# Side-chain changes in a minibinder designed against a HigA antidote protein

The target is a HigA family addiction module antidote protein from Pseudidiomarina.

Target sequence: MTKQFKPTIKRRIRHPGEIFKQQFIVRYNLKIQDAANKLHINRVQLSRFLNGHDAVTVTLARKLEVATNVSAEYWLNRQARFNLHEAQRQQHEVQAESLFG

Starting binder sequence: SEEDEDDLSPGENRANLRFMLDRVEQIKQSDDDDEKEDFFDLIMGVLRRRLKKTKSPKRREKVKELLMALKKAFSKGQYEEMLKLLEEFYSQ

Folding the sequences together gives this model.
């Protein structure tokens, strides 16, 4: 029997694109094209970010900082947390050995 | 001259304050601790950017004090205190 999920830990870490979509695009009723123009990225790139398909790069994080006044470190840290949480959820194993035996 | 170097435009300051107060209201209305943390992290992100743009050591210390006070208030669920801290800081 497969065990059901346990709600005793944080169930989801939101992709930074979802946060940007909800707290900026949706909250302030922004047009996608206008946001893309202000970020100096094309609409397709922005759409992929909003849907969680593209990772935050340093360049994108710096553009988000200028556009939102939320630090680039925030966007990069959210991406890192999302990536680690996804790897844990998928039980993705890594091959590595201790440097110290 | 310190205030000129450290200050965002009046419009940016008003937008940042409004944004952060909105996040505190979302925190108060949320019944999900993970969600509250996400909103709080956005507030911290705005203030960390402010800190990077603040050159005056005295003003930088004031921003750092605000960051620490907000962390303490958030950890204690004192959301009205967070509102007061933000409003006082931006009323100067």
């Amino acid at each position: 029997m497969t065990k059901q999920f346990k709600p005793t830990i944080k169930r989801r870490i939101r992709h930074p694109g979802e946060i940007f979509k909800q707290q900026f695009i949706v909250r302030y009723n922004l047009k996608i094209q206008d946001a893309a123009n202000k970020l100096h990225i094309n609409r397709v790139q922005l759409s992929r970010f909003l849907n969680g398909h593209d990772a935050v790069t340093v360049t994108l994080a710096r553009k988000l900082e200028v556009a939102t006044n939320v630090s680039a470190e925030y966007w990069l840290n959210r991406q890192a947390r999302f990536n680690l949480h996804e790897a844990q959820r998928q039980q993705h194993e890594v091959q590595a050995e201790s440097l110290f035996g | 001259s310190e205030e000129d170097e450290d200050d965002l435009s009046p419009g940016e300051n008003r937008a940042n304050l409004r944004f952060m107060l909105d996040r505190v209201e979302q925190i108060k209305q949320s019944d999900d601790d993970d969600e509250k943390e996400d909103f709080f992290d956005l507030i911290m992100g705005v203030l960390r950017r402010r800190l990077k743009k603040t050159k005056s050591p005295k003003r930088r210390e004031k921003v750092k004090e605000l960051l620490m006070a907000l962390k303490k208030a958030f950890s204690k669920g004192q959301y009205e205190e967070m509102l007061k801290l933000l409003e006082e800081f931006y009323s100067q």

All structures and binding outcomes here are computed predictions, not measurements.

## 1. p.Val46Ile

The p.Val46Ile variant's predicted engagement with the target remains about steady. In the binder's second helix, Val46 only grazes target Asn69 and Val70. Isoleucine, one carbon larger, rests against both, and binder Asp22 and Arg23 gain hydrogen bonds to target Tyr28. The added contacts bring no clear benefit, so the starting design stays as the baseline.

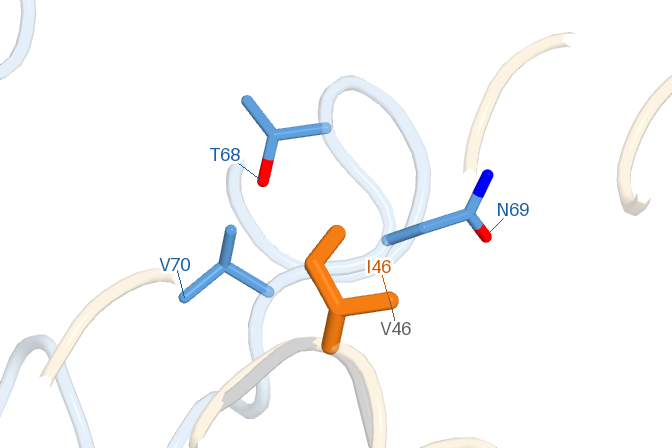
The p.Val46Ile change, with the old side chain in gray, the new one in orange and target Thr68, Asn69 and Val70 in blue. The close-ups each come from a single predicted structure, whose polar contacts are dashed; the text follows the consensus of the predictions, so the two can differ.

## 2. p.Phe19Tyr

The predicted effect of p.Phe19Tyr on binding is strongly unfavorable. Phe19, in the binder's first helix, lies against the rings of target Phe24 and Tyr28. Tyrosine keeps both partners, so the contacts do not explain the loss. Its hydroxyl may be costly to shield from water. Phe19 stays.

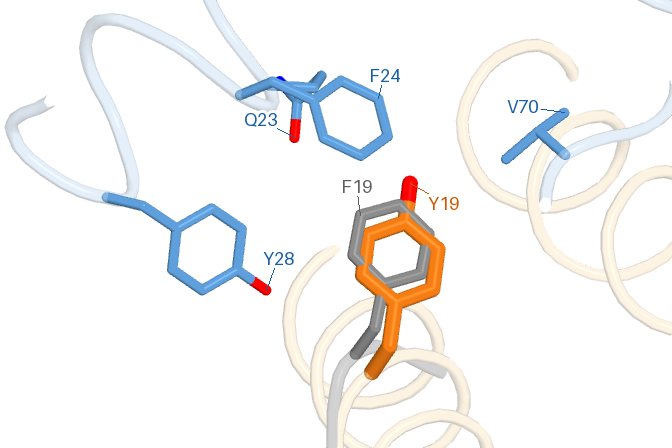
The p.Phe19Tyr change beside target Gln23, Phe24, Tyr28 and Val70.

## 3. p.Leu42Phe

For p.Leu42Phe, modelled binding shows a large loss relative to the baseline. Leu42, in the binder's second helix, nestles among target Ile19, Gln23, Val70 and Tyr74. Phenylalanine also reaches target Phe24 and Trp75, but binder Asn16 loses its packing against target Asn69, and binder Asp41 its salt bridge to target Arg78. The ring may be too bulky for this largely hydrophobic site, and leucine is retained.

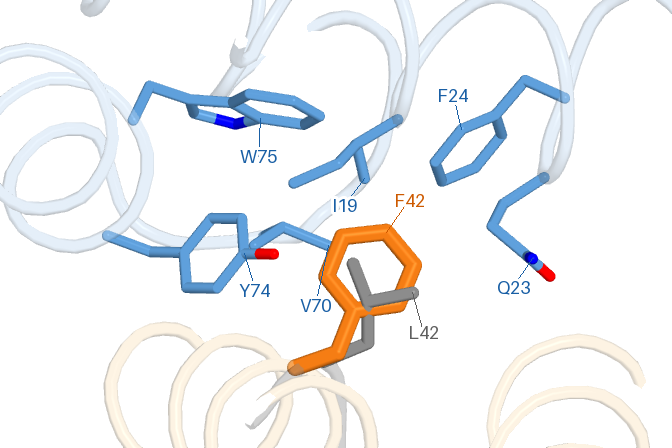
The p.Leu42Phe change among target Ile19, Gln23, Phe24, Val70, Tyr74 and Trp75.

## 4. p.Phe19Val

For p.Phe19Val, predicted binding to the target is lower. The short valine loses target Phe24 and only brushes Tyr28. Binder Asn16 also lets go of target Asn69, and new contacts from binder Arg23 and Val46 do not compensate. Together with the tyrosine result, this suggests that position 19 needs both reach and a nonpolar tip. The baseline keeps phenylalanine.

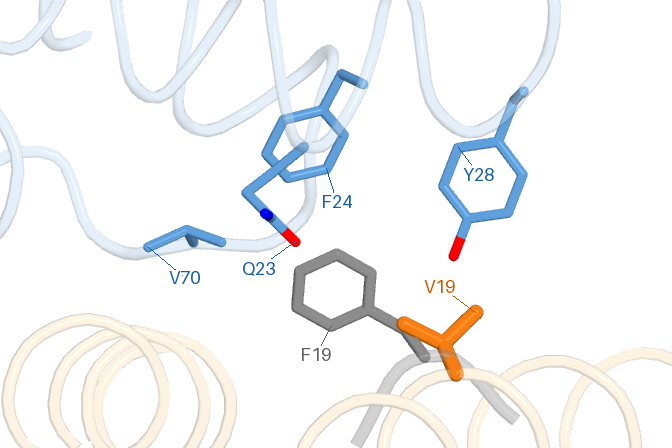
The p.Phe19Val change beside target Gln23, Phe24, Tyr28 and Val70.

## 5. p.Met68Ala

Swapping in p.Met68Ala is expected to leave an about equally good binder. Position 68, in the binder's third helix, makes no lasting contact with the target as either residue, which may be why trimming it matters little. The change is not kept.

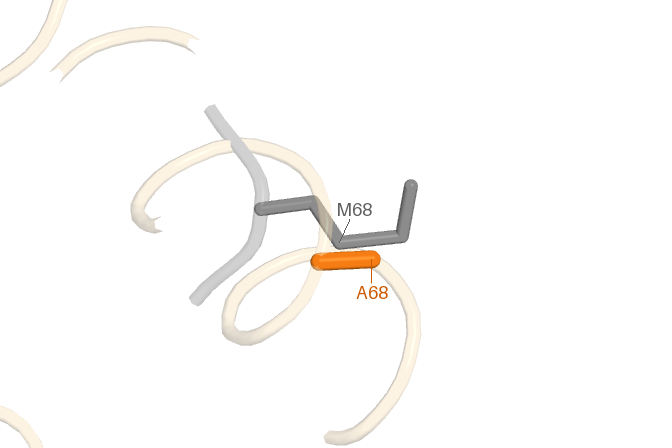
The p.Met68Ala change, with no target residue near enough to show.

## 6. p.Lys52Asp

The p.Lys52Asp variant's modelled engagement with the target holds roughly level. Lys52, in the binder's second helix, forms salt bridges with target Glu65 and Glu73. Aspartate gives up both and puts a negative charge near Glu65. However, binder Arg48 now pairs with target Glu73 and touches Ser71, while binder Asp22 hydrogen-bonds to target Tyr28. These gains may offset the charge reversal. Lys52 stays.

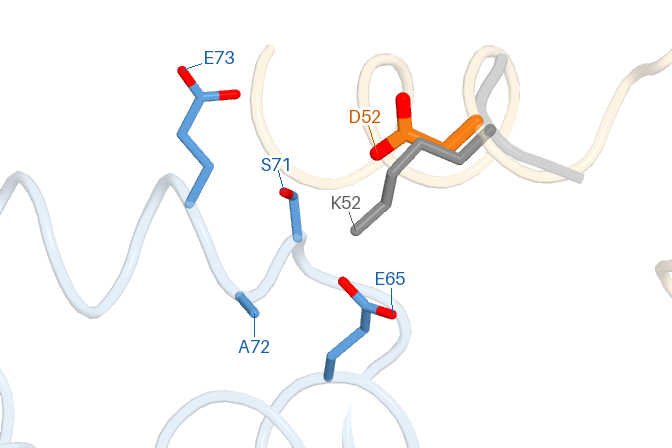
The p.Lys52Asp change near target Glu65, Ser71, Ala72 and Glu73.

## 7. p.Asn16Thr

The computed effect of p.Asn16Thr on binding is essentially neutral. Asn16, in the binder's first helix, rests on target Asn69 and hydrogen-bonds to it, whereas threonine hardly reaches it. Binder Arg49 gains a hydrogen bond to the backbone of target Glu65. The Asn16 contact seems dispensable here, though the baseline retains it.

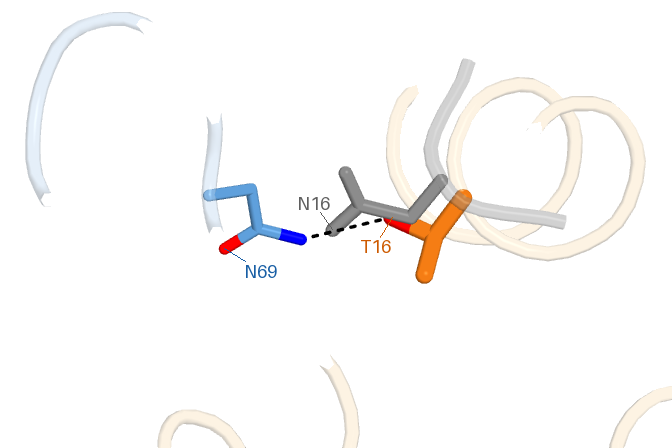
The p.Asn16Thr change next to target Asn69.

## 8. p.Leu8Phe

For p.Leu8Phe, predicted binding shows a gain over the baseline. Position 8 lies in a binder loop, and neither side chain stays in contact with the target. A salt bridge appears elsewhere, between binder Asp34 and target Arg11, but the contacts do not show how the ring would cause that. This variant becomes the baseline.

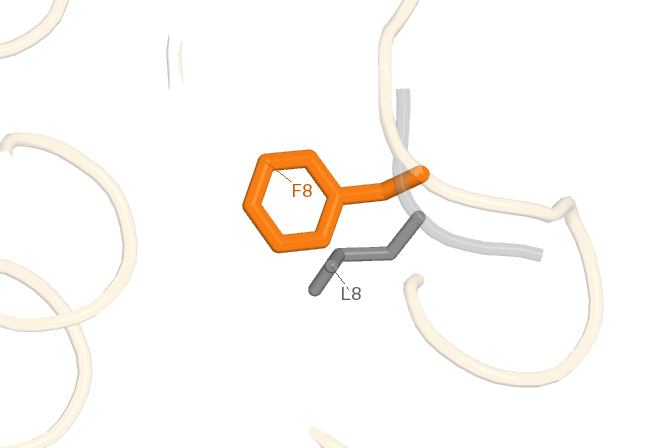
The p.Leu8Phe change, with no target residue close enough to draw.

## 9. p.Gln29Glu

For p.Gln29Glu, computed binding to the target is about steady. The change adds a negative charge to the binder's first helix, at a spot where neither residue has a consistent target partner. The bridge from binder Asp34 to target Arg11 disappears at little apparent cost, which argues against it as the sole source of the previous gain. Gln29 stays.

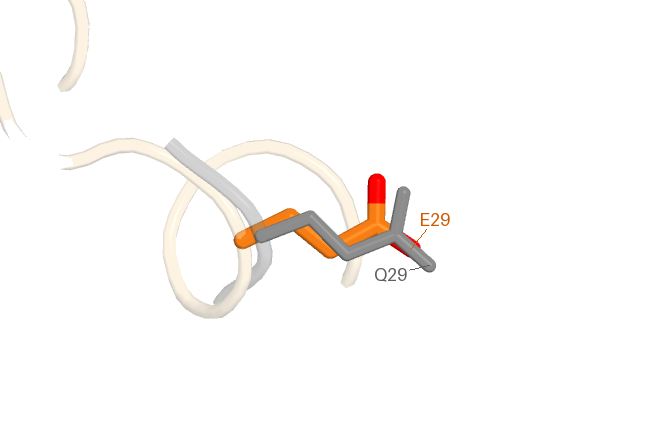
The p.Gln29Glu change, with no target residue in range.

## 10. p.Arg49Asn

Swapping in p.Arg49Asn is predicted to make a stronger binder. Arg49, in the binder's second helix, lies against target Glu65, Asn69 and Ser71 and hydrogen-bonds to Asn69. Asparagine keeps all three neighbors and bonds to the backbone of Asn69. A short amide holding the main chain may give up less freedom than a long, flexible arginine.

The gain comes even though binder Glu37 loses a salt bridge to target Arg11 and binder Lys52 stops packing against target Glu73. Asn49 joins Phe8 in the baseline.

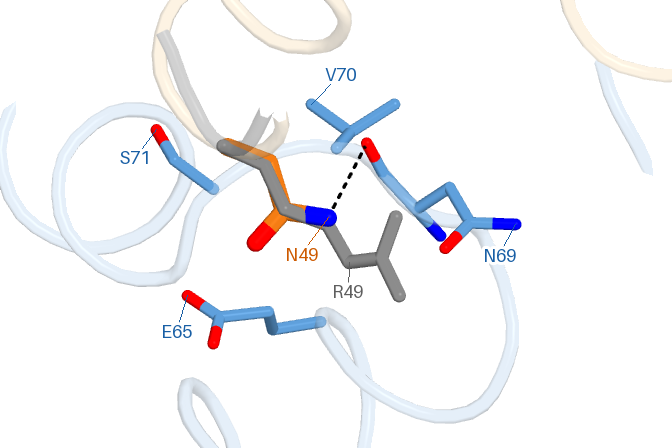
The p.Arg49Asn change beside target Glu65, Asn69, Val70 and Ser71.

## 11. p.Asp4Asn

The p.Asp4Asn variant's engagement with the target is expected to stay much the same. It removes a negative charge from a loop near the binder's N terminus, where neither residue holds on to the target. The change is not carried forward.

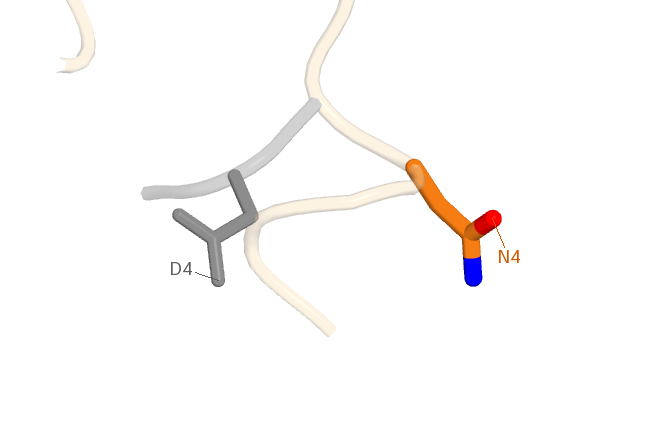
The p.Asp4Asn change, with the old binder overlaid on the new pose and no target residue near enough to show.

## 12. p.Leu42Tyr

The modelled effect of p.Leu42Tyr on binding is strongly unfavorable. Binder Leu42 fits against target Ile19, Gln23, Val70 and Tyr74, but the tyrosine variant cannot be placed reliably on the target, so its contacts are unknown. As with phenylalanine, excess bulk is a plausible cause. Leu42 stays.

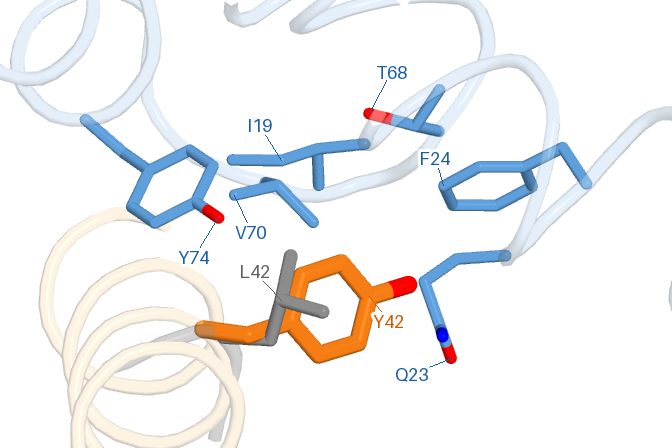
The p.Leu42Tyr change with target Ile19, Gln23, Phe24, Thr68, Val70 and Tyr74.

## 13. p.Asn49Met

With p.Asn49Met, computed binding falls far below the baseline. Methionine still touches target Glu65, Asn69 and Ser71 and adds Val70, but the hydrogen bond to the Asn69 backbone is gone. Binder Asn16 no longer rests on target Asn69, and binder Asp22 and Lys53 lose their salt bridges to target Arg27 and Glu65, respectively. Arginine and asparagine can both donate a side-chain hydrogen bond and methionine cannot, so that ability may matter more here than extra packing. Asn49 is retained.

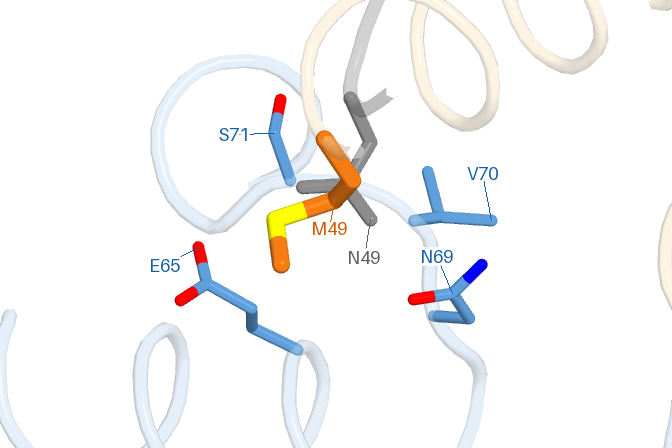
The p.Asn49Met change beside target Glu65, Asn69, Val70 and Ser71.

## 14. p.Asp41Glu

For p.Asp41Glu, predicted binding is roughly unchanged. Asp41, in the binder's second helix, forms salt bridges with target Arg78 and Arg81, and glutamate keeps both. The flexible arginines can probably accommodate an acid one carbon longer. The baseline keeps aspartate.

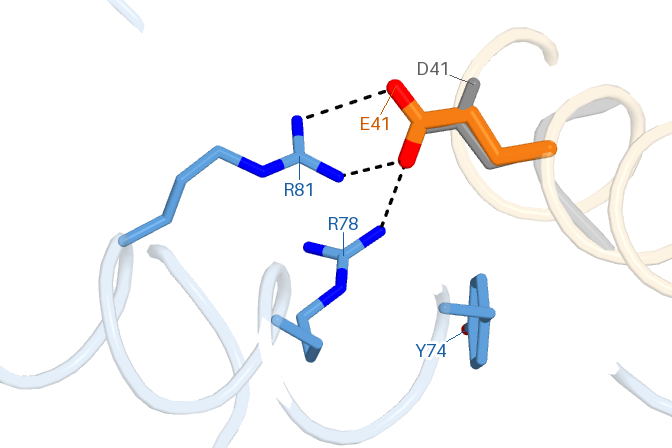
The p.Asp41Glu change near target Tyr74, Arg78 and Arg81.

## 15. p.Leu42Phe

Swapping in p.Leu42Phe, now alongside binder Phe8 and Asn49, is predicted to leave a far weaker binder. The ring again reaches target Phe24 and Trp75, but this time loses Ile19. Binder Asn16 loses its packing against target Asn69, and binder Lys53 its bridge to target Glu65. A similar loss in two backgrounds supports the idea of a size limit at this site. Leu42 stays.

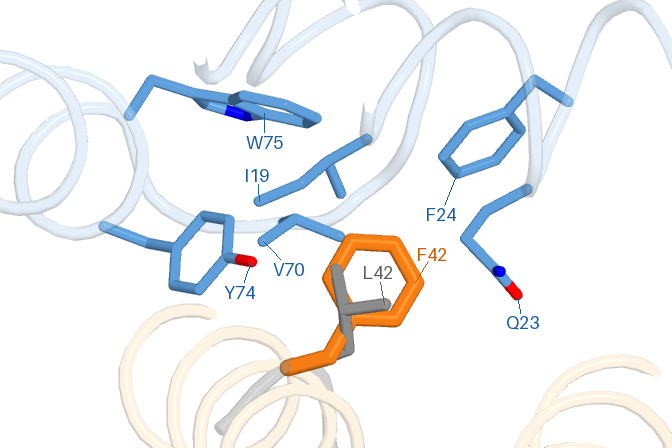
The p.Leu42Phe change surrounded by target Ile19, Gln23, Phe24, Val70, Tyr74 and Trp75.

## 16. p.Phe39Leu

The p.Phe39Leu variant's predicted engagement with the target strengthens. Position 39, in the binder's second helix, leans on target Gln23 as either residue. With leucine, binder Arg23 also packs against Gln23, binder Asp38 settles against target Arg14, and binder Asp34 hydrogen-bonds to the backbone of target Arg12. Binder Asp22 loses a hydrogen bond to target Tyr28. The smaller side chain may let its neighbors sit closer to the target, and the change is kept.

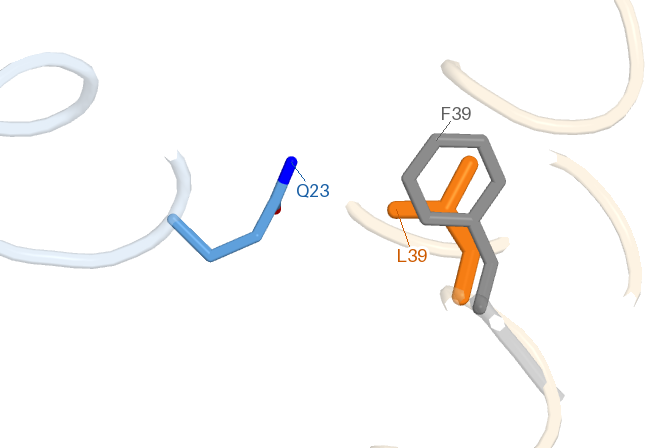
The p.Phe39Leu change next to target Gln23.

## The best design and what the target wants

The best design is p.Leu8Phe/p.Phe39Leu/p.Arg49Asn. Its predicted binding is far better than that of the starting design, and its interface is modelled with confidence.

Final binder sequence: SEEDEDDFSPGENRANLRFMLDRVEQIKQSDDDDEKEDLFDLIMGVLRNRLKKTKSPKRREKVKELLMALKKAFSKGQYEEMLKLLEEFYSQ

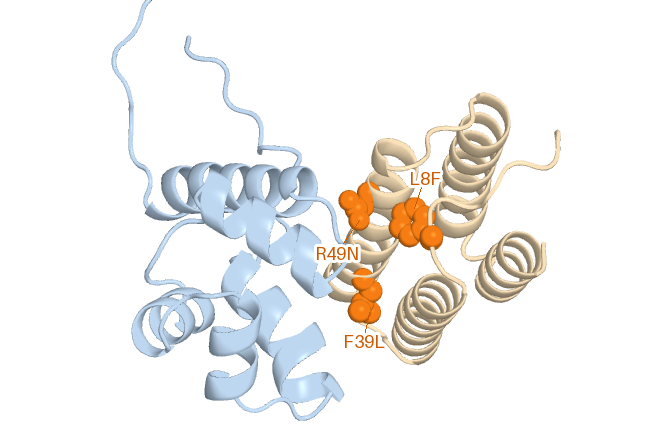
The final complex, with the target in pale blue, the binder in pale orange and the side chains that differ from the start as orange spheres.

The predictions favor a closely fitted hydrophobic center on the binder's first two helices: Phe19 against target Phe24 and Tyr28, and Leu42 among target Ile19, Gln23, Val70 and Tyr74. They prefer leucine to phenylalanine at binder position 39, and a short hydrogen-bonding asparagine at 49, facing the backbone of target Asn69. Binder Phe8 is also favored, for reasons the contacts leave unclear.

Around that center, the models pair opposite charges. Binder Asp22, Asp32, Glu37, Asp38 and Asp41 meet target arginines, while binder Lys52 and Lys53 meet target glutamates. The edge is forgiving in places, as single changes at binder positions 16, 41 and 52 make little predicted difference.

The predictions argue against aromatic rings at binder position 42, tyrosine or valine at 19, and methionine at 49. At these positions, a side chain's fit and polarity appear to matter more than how many target residues it touches.